The nanobody covered a patch of a bifunctional RNase H/acid phosphatase from the Microgenomates group, where two strands and the charged loop between them lie beside a helix. All structures and binding effects described here were computed, not measured.

Target sequence: MSTLTIHTDGGSRGNPGPAACAAVFLNPDREVVYSTSRYLGHTTNNEAEYRGVILALETILADLNKYSEFSSLQFVLDSELVVFQLTGRYKIKNTNLQQLATTTHQLIRQINKPTSFTHVKRHLNTLPDELLNQELDRH

Starting nanobody: QVQLVESGGGLVQAEGSLRLSCLVSGDVSRPYIMGWYRQAPGKQREFVARILSGGSTKYADSVRGRFTISKDNSKKTLYLQMGSLQPEDTAVYYCRLLSDRPYWGQGTQVTVSS

Computed backbone of the complex, before any changes:
Amino acid sequence: MSTLTIHTDGGSRGNPGPAACAAVFLNPDREVVYSTSRYLGHTTNNEAEYRGVILALETILADLNKYSEFSSLQFVLDSELVVFQLTGRYKIKNTNLQQLATTTHQLIRQINKPTSFTHVKRHLNTLPDELLNQELDRH
Amino acid sequence: QVQLVESGGGLVQAEGSLRLSCLVSGDVSRPYIMGWYRQAPGKQREFVARILSGGSTKYADSVRGRFTISKDNSKKTLYLQMGSLQPEDTAVYYCRLLSDRPYWGQGTQVTVSS
């Protein structure tokens, strides 16, 4: 029984503005076993945060055998809004965020592993933050 | 805490080779990512290569196929093997460890003469 811990982040320079997202995959020993980032074009901070979660889920779905040893997924974000929207604690009023949340839940169903979301303070989410900024600097 | 000390830079002719080393001292907690960056005169610091704890690597397009990043956990040392060096590789090369915050070395000068 082992958990894949996934730290995600997303952000924009301007809101909206040039945006990117990133994901960092940790095994139970807290070793980084994968990382990825993606430029998003122009979008909002909140949309970029959702797209970080979606990027990680798409990555897992594209290579289910690689991640088959993990029986559950734990997402870690520094966005309280996204975590509480995905866990049902906040109602989602924004239509774009509603669509992103729907996509997120659809991907979770396809992967078919127990999945949790945890909010942390920004200083505990440094790795994906740095990766997304590197992605922005390249564009 | 954490300190990074680069060595192995110097002057080399085009098409030559160098190996950079980065000695890591202090307590480094997981998770972390290590890598190399460089800064040429008048340019912004740019990514060169990174290596994950599990050994997975990534390279900038400009150095792919010519540079190899590696690590030796027992010696707490990160390496960058640089081959087929060209004048445009001239820069100060920095070792970087990203964990609770980014840690940088002091840099080592690499100069490639034509």

In the starting model, the binder's CDR1 met the charged loop and target L127, CDR2 lay along target E31 to S35, and CDR3 reached the helix at target T126, L127 and E130. Each design was made from, and compared with, the best one so far, called the parent. Residues belong to the binder unless marked as the target's.

The first mutation was Y32→R, and predicted binding worsened sharply. This CDR1 tyrosine had only grazed target V32 and L127, yet with arginine the binder could not be placed reliably. Such light contacts did not explain so large a loss.

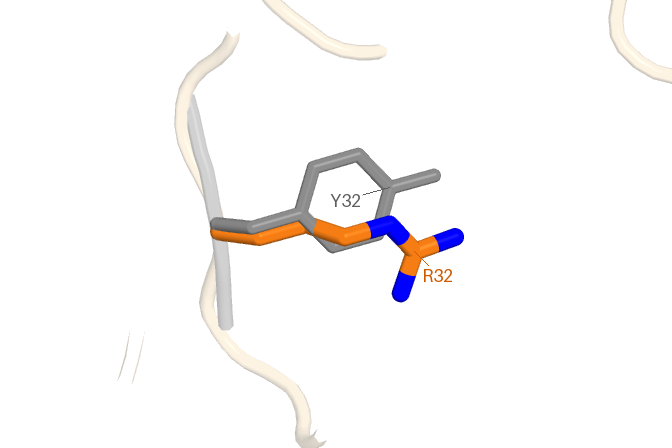
Y32→R is shown with the old side chain gray and the new one orange; target residues, blue in close-ups, are too distant to appear here. Only one of the repeated predictions is pictured each time, with dashes for its possible hydrogen bonds; a bond that most other predictions lack is treated as absent in the text.

As a variant of the parent, L98→Y with S99→L was predicted to be a far weaker binder. In CDR3, L98 had rested against target L127 and E130, while S99 brushed target T126 and L127. No dependable complex emerged. Two larger side chains may have crowded the helix, though neither was tested alone.

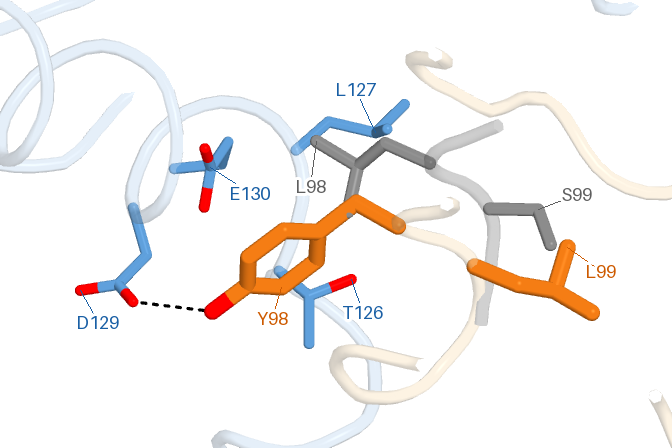
L98→Y and S99→L are shown beside target T126, L127, D129 and E130.

Modelled binding by the Y32→N design trailed that of the parent. Asparagine kept the same faint contacts, but its neighbours changed. I33 and S53 gained contact with target V32, while binder R30 lost its hydrogen bond to target D29 and its packing against target R30 and E31. The tyrosine may therefore have helped to shape CDR1.

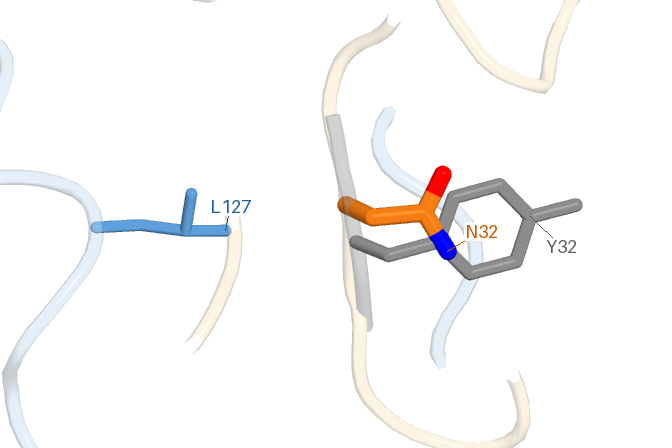
Y32→N is shown near target L127.

Design G54→S, assessed against the target, gave a predicted gain in affinity. Glycine had scarcely reached target V32, whereas serine settled against target V33. I33 also gained packing with target V32, and S53 formed a backbone-to-backbone hydrogen bond with it, suggesting that CDR2 sat more snugly along the strand. This design became the parent.

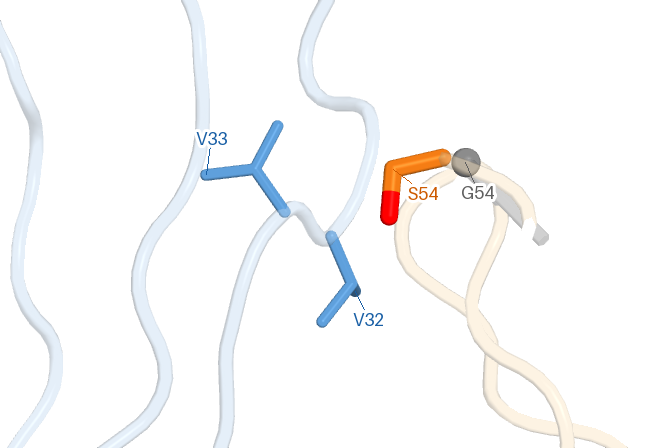
G54→S is shown with target V32 and V33.

Toward the target, the design combining R30→W and R101→Q was computed to bind far worse than the parent. Binder R30 had made a salt bridge with target E31 and a hydrogen bond to the backbone of target D29, while R101 only skimmed target T126. The new binding mode was uncertain. Tryptophan cannot supply a positive charge, a plausible cause that this pair did not isolate.

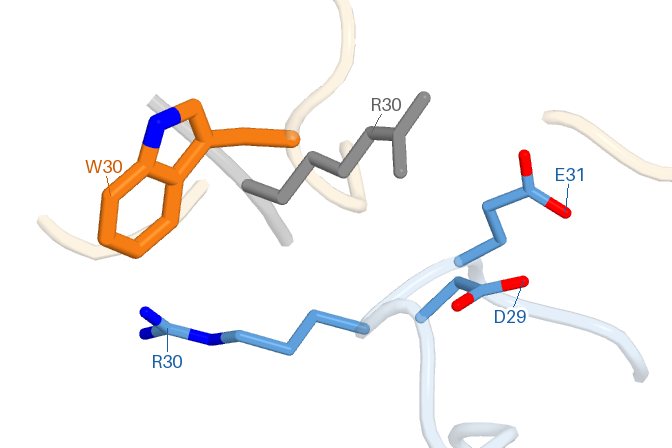
Binder R30→W is shown against target D29, R30 and E31.

With Y32→S and R96→I together, predicted binding fell steeply, and no trustworthy placement was found. R96 in CDR3 had formed a salt bridge with target E130, which isoleucine cannot make. Serine also removed the CDR1 aromatic ring, so either mutation could have contributed.

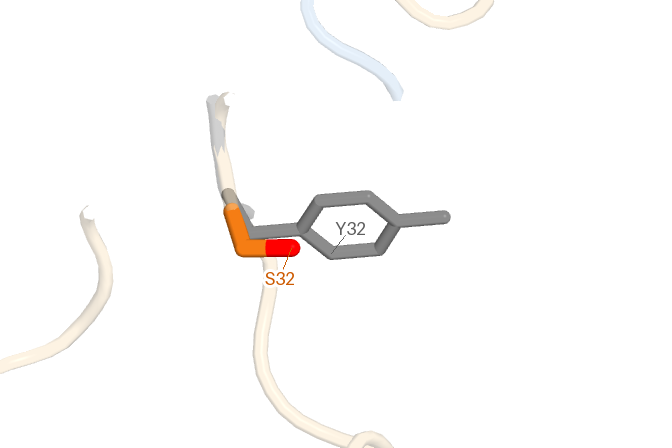
Y32→S is laid onto the parent's pose, with no target residue near enough to draw.

As a variant of this parent, L52→V was a weaker binder in the prediction. Leucine in CDR2 had spanned target V32 and Y34, but the shorter valine reached only target V32. In this setting, nothing appeared to make up for the lost hydrophobic contact.

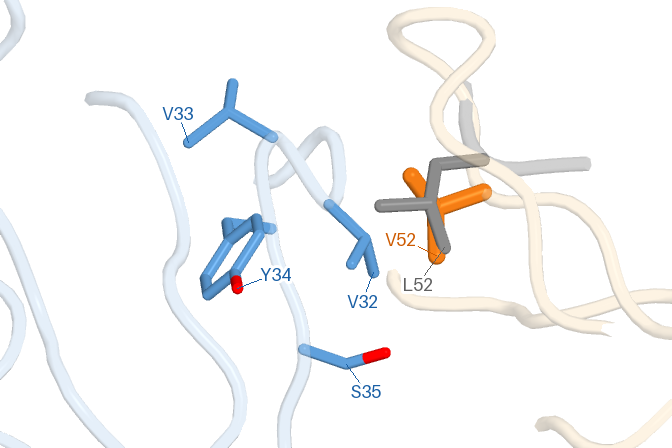
L52→V is shown beside target V32, V33, Y34 and S35.

Computed binding by the R96→L design fell far behind that of the parent, and its position on the target was unresolved. Arginine had both lain against target E130 and paired with its charge. This single mutation suggested that a hydrophobic side chain could not stand in for that salt bridge.

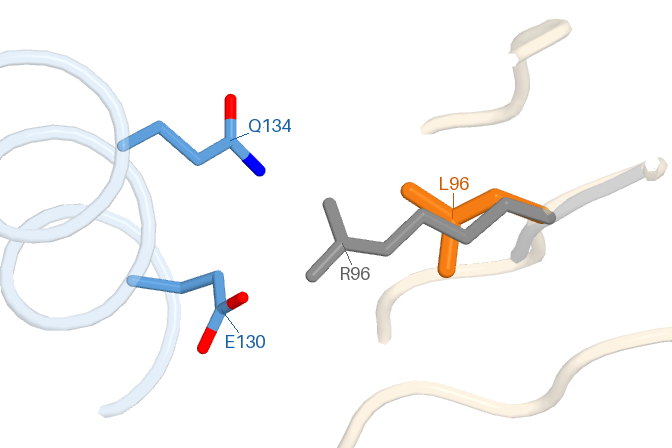
R96→L is overlaid on the parent's pose near target E130 and Q134.

The design carrying Y32→K and I33→H showed a large loss in predicted affinity. I33 had made hydrophobic contact with target V32, which Y32 touched only lightly. Two more polar side chains may have disturbed this part of CDR1, but there was no reliable complex to confirm it.

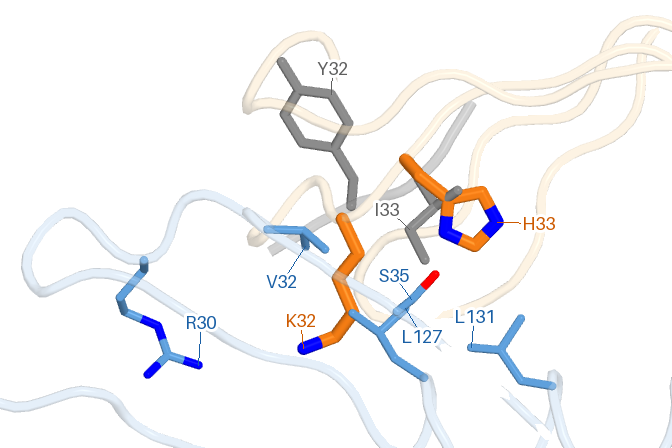
Y32→K and I33→H are laid onto the parent's pose among target R30, V32, S35, L127 and L131.

Against the target, R30→K with S56→N was predicted to be a better binder than the parent. Lysine kept the salt bridge to target E31 and the packing against the loop, though not the hydrogen bond to target D29. N56 just reached target Y34, where serine had made no lasting contact. These small changes did not clearly explain the gain, and both mutations were carried forward.

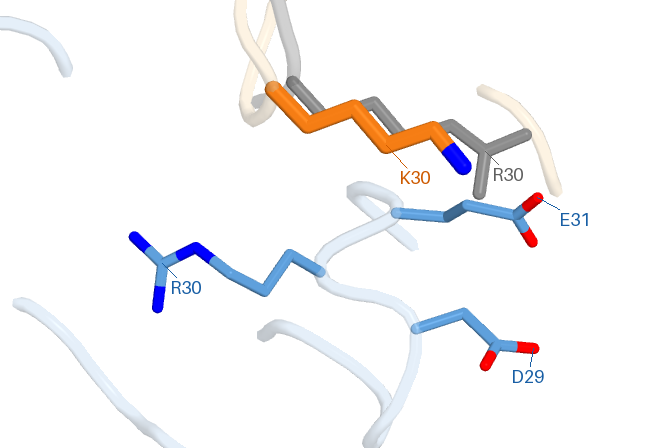
Binder R30→K is shown with target D29, R30 and E31.

Next came S54→A with D100→Y, and modelled binding worsened greatly. Alanine still lay against target V33, but traded the hydrogen bond that serine now made to that residue's backbone for a backbone bond with target V32. Y100 only brushed target H123 and T126, and the backbone hydrogen bond to target T126 passed from position 100 to S99. A bulky ring may have shifted CDR3, although the two effects could not be separated.

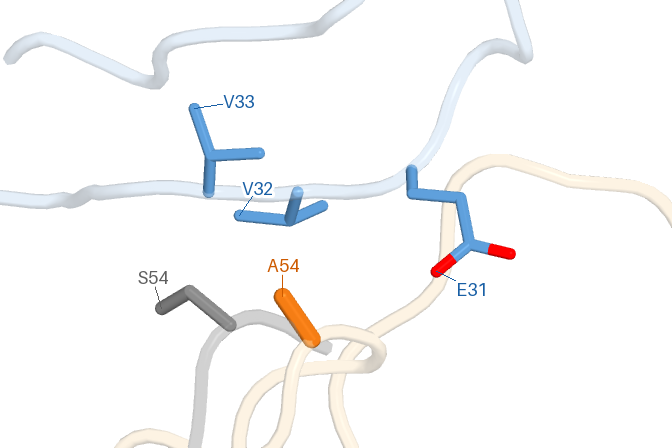
S54→A is shown beside target E31, V32 and V33.

Relative to the parent, L52→S with R101→L was expected to bind far more weakly, and it yielded no convincing pose. L52 had leaned on target V32 and Y34, while R101 hardly met target T126. A small polar serine probably suited that hydrophobic patch poorly, though losing the arginine may also have mattered.

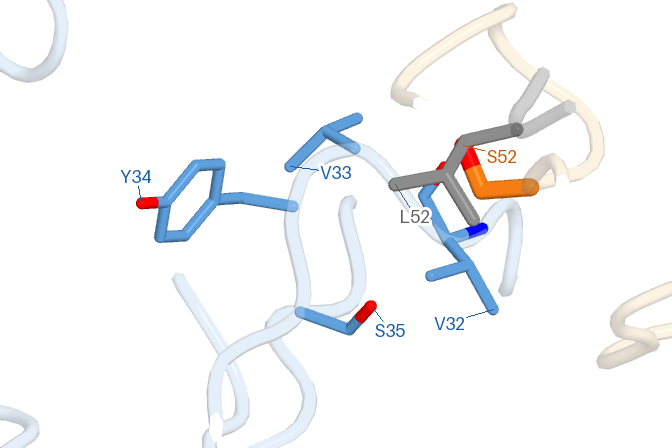
L52→S is shown with target V32, V33, Y34 and S35.

Predicted binding by the design with P31→Y and R101→I lagged far behind the parent's. Proline had nestled against target L26 and L127, whereas R101 lay at the margin of the interface. The model did not settle on a complex. Tyrosine may have been too large or loosened CDR1, but every design that changed R101 had also fared badly.

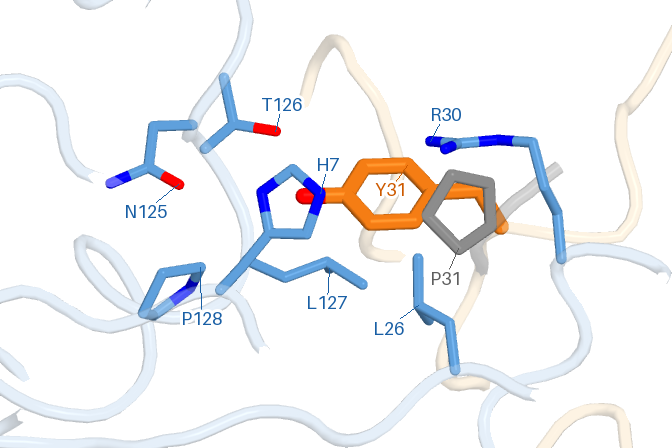
P31→Y is shown among target residues including L26, R30, T126 and L127.

The pair K30→Q and L98→K brought a large computed loss in affinity. Glutamine preserved the packing against target R30 and E31 but gave up the salt bridge. K98 retained leucine's contacts, and both it and the S99 backbone gained hydrogen bonds to target T126. Those additions apparently could not offset the lost charge pair, the cost of placing lysine against target L127, or both.

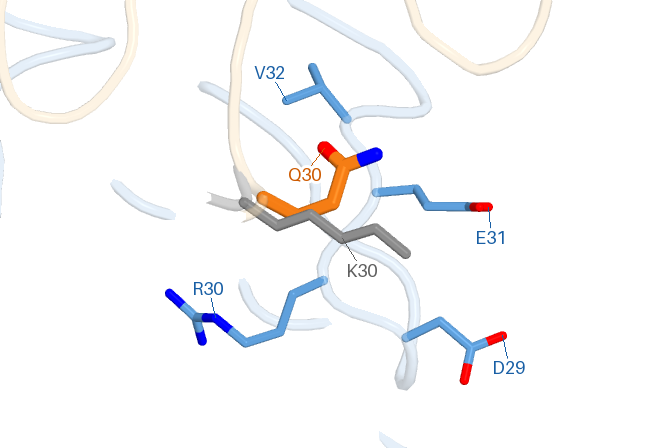
K30→Q is shown against target D29, R30, E31 and V32.

Made on the parent that now held K30 and N56, L52→V was a better binder by prediction. Valine again gave up target Y34, but this time touched target V33 as well as V32. S54 and R50 gained hydrogen bonds to the backbone of target V32 and S35, respectively, Y37 packed against target Q134, and K58 no longer sat near the like charge of target R138. The same mutation had lost earlier, so its effect seemed to depend on its neighbours. It was kept.

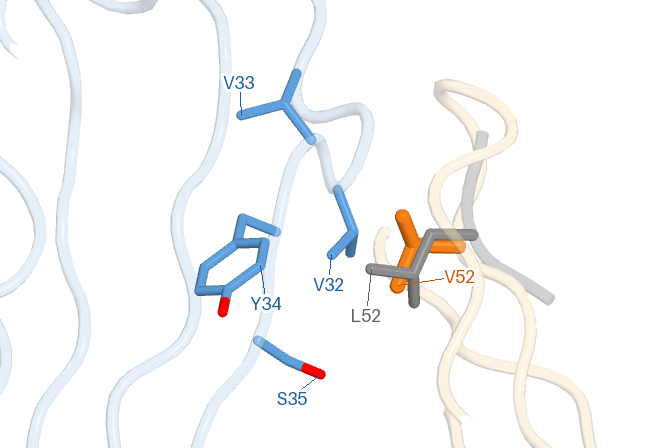
L52→V is shown alongside target V32, V33, Y34 and S35.

When S54→Y was combined with L98→A, predicted binding improved. Tyrosine lost the hydrogen bond to target V33 but kept the other contacts, adding a hydrogen bond to target N27 and packing against target E31. Alanine stayed on target E130 and released target L127, which I33 picked up along with target V24. K30 bonded to the backbone of target D29, while the recent gains at Y37, R50 and V52 receded. The ring's longer reach, extra room at the helix, or both may have helped, and the two mutations were retained.

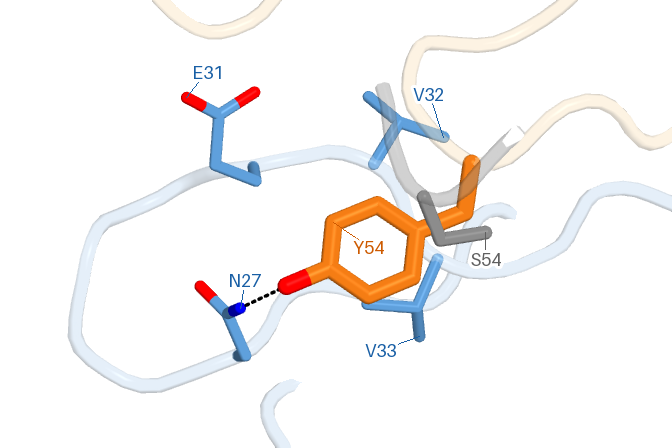
S54→Y is shown with target N27, E31, V32 and V33.

That design was the best overall. It carried R30→K, L52→V, G54→Y, S56→N and L98→A, had a confidently modelled interface, and was predicted to bind far better than the starting nanobody.

Final nanobody: QVQLVESGGGLVQAEGSLRLSCLVSGDVSKPYIMGWYRQAPGKQREFVARIVSYGNTKYADSVRGRFTISKDNSKKTLYLQMGSLQPEDTAVYYCRLASDRPYWGQGTQVTVSS

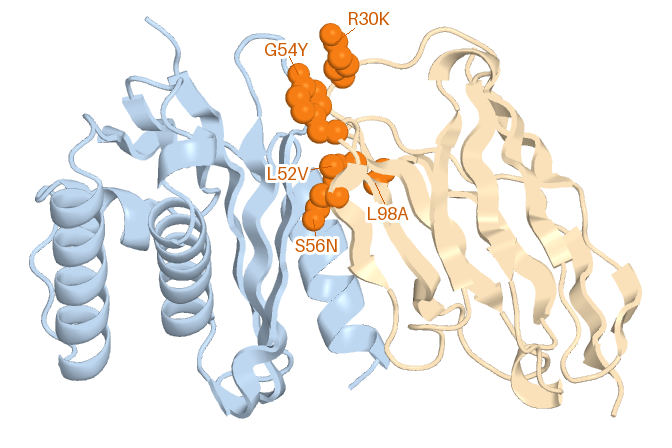
The whole final complex is shown with the target pale blue, the binder pale orange and the side chains that differ from the start as orange spheres.

The predictions favored a binder with two positive anchors: lysine or arginine at position 30 for target E31, and arginine at 96 for target E130. Only the second was removed on its own. Between them, compact nonpolar P31 and I33 covered the hydrophobic surface around target L26, V32 and L127. Along the strand, the models preferred an aliphatic residue at 52, sized to suit its neighbours, backbone hydrogen bonds to target V32, and a side chain at 54 able both to pack and to hydrogen-bond. In the best model, N56 bonded to target S35 and D100 to target T126, while Y37, R50, K58 and D61 added polar and charged contacts along the helix.

The predictions argued against neutralizing either anchor or replacing Y32, however slight its contacts. On the weaker evidence of paired mutations, they also favored alanine or leucine at 98 over tyrosine or lysine, keeping R101, and avoiding bulky rings at 31 and 100 and polar side chains at 33 and 52.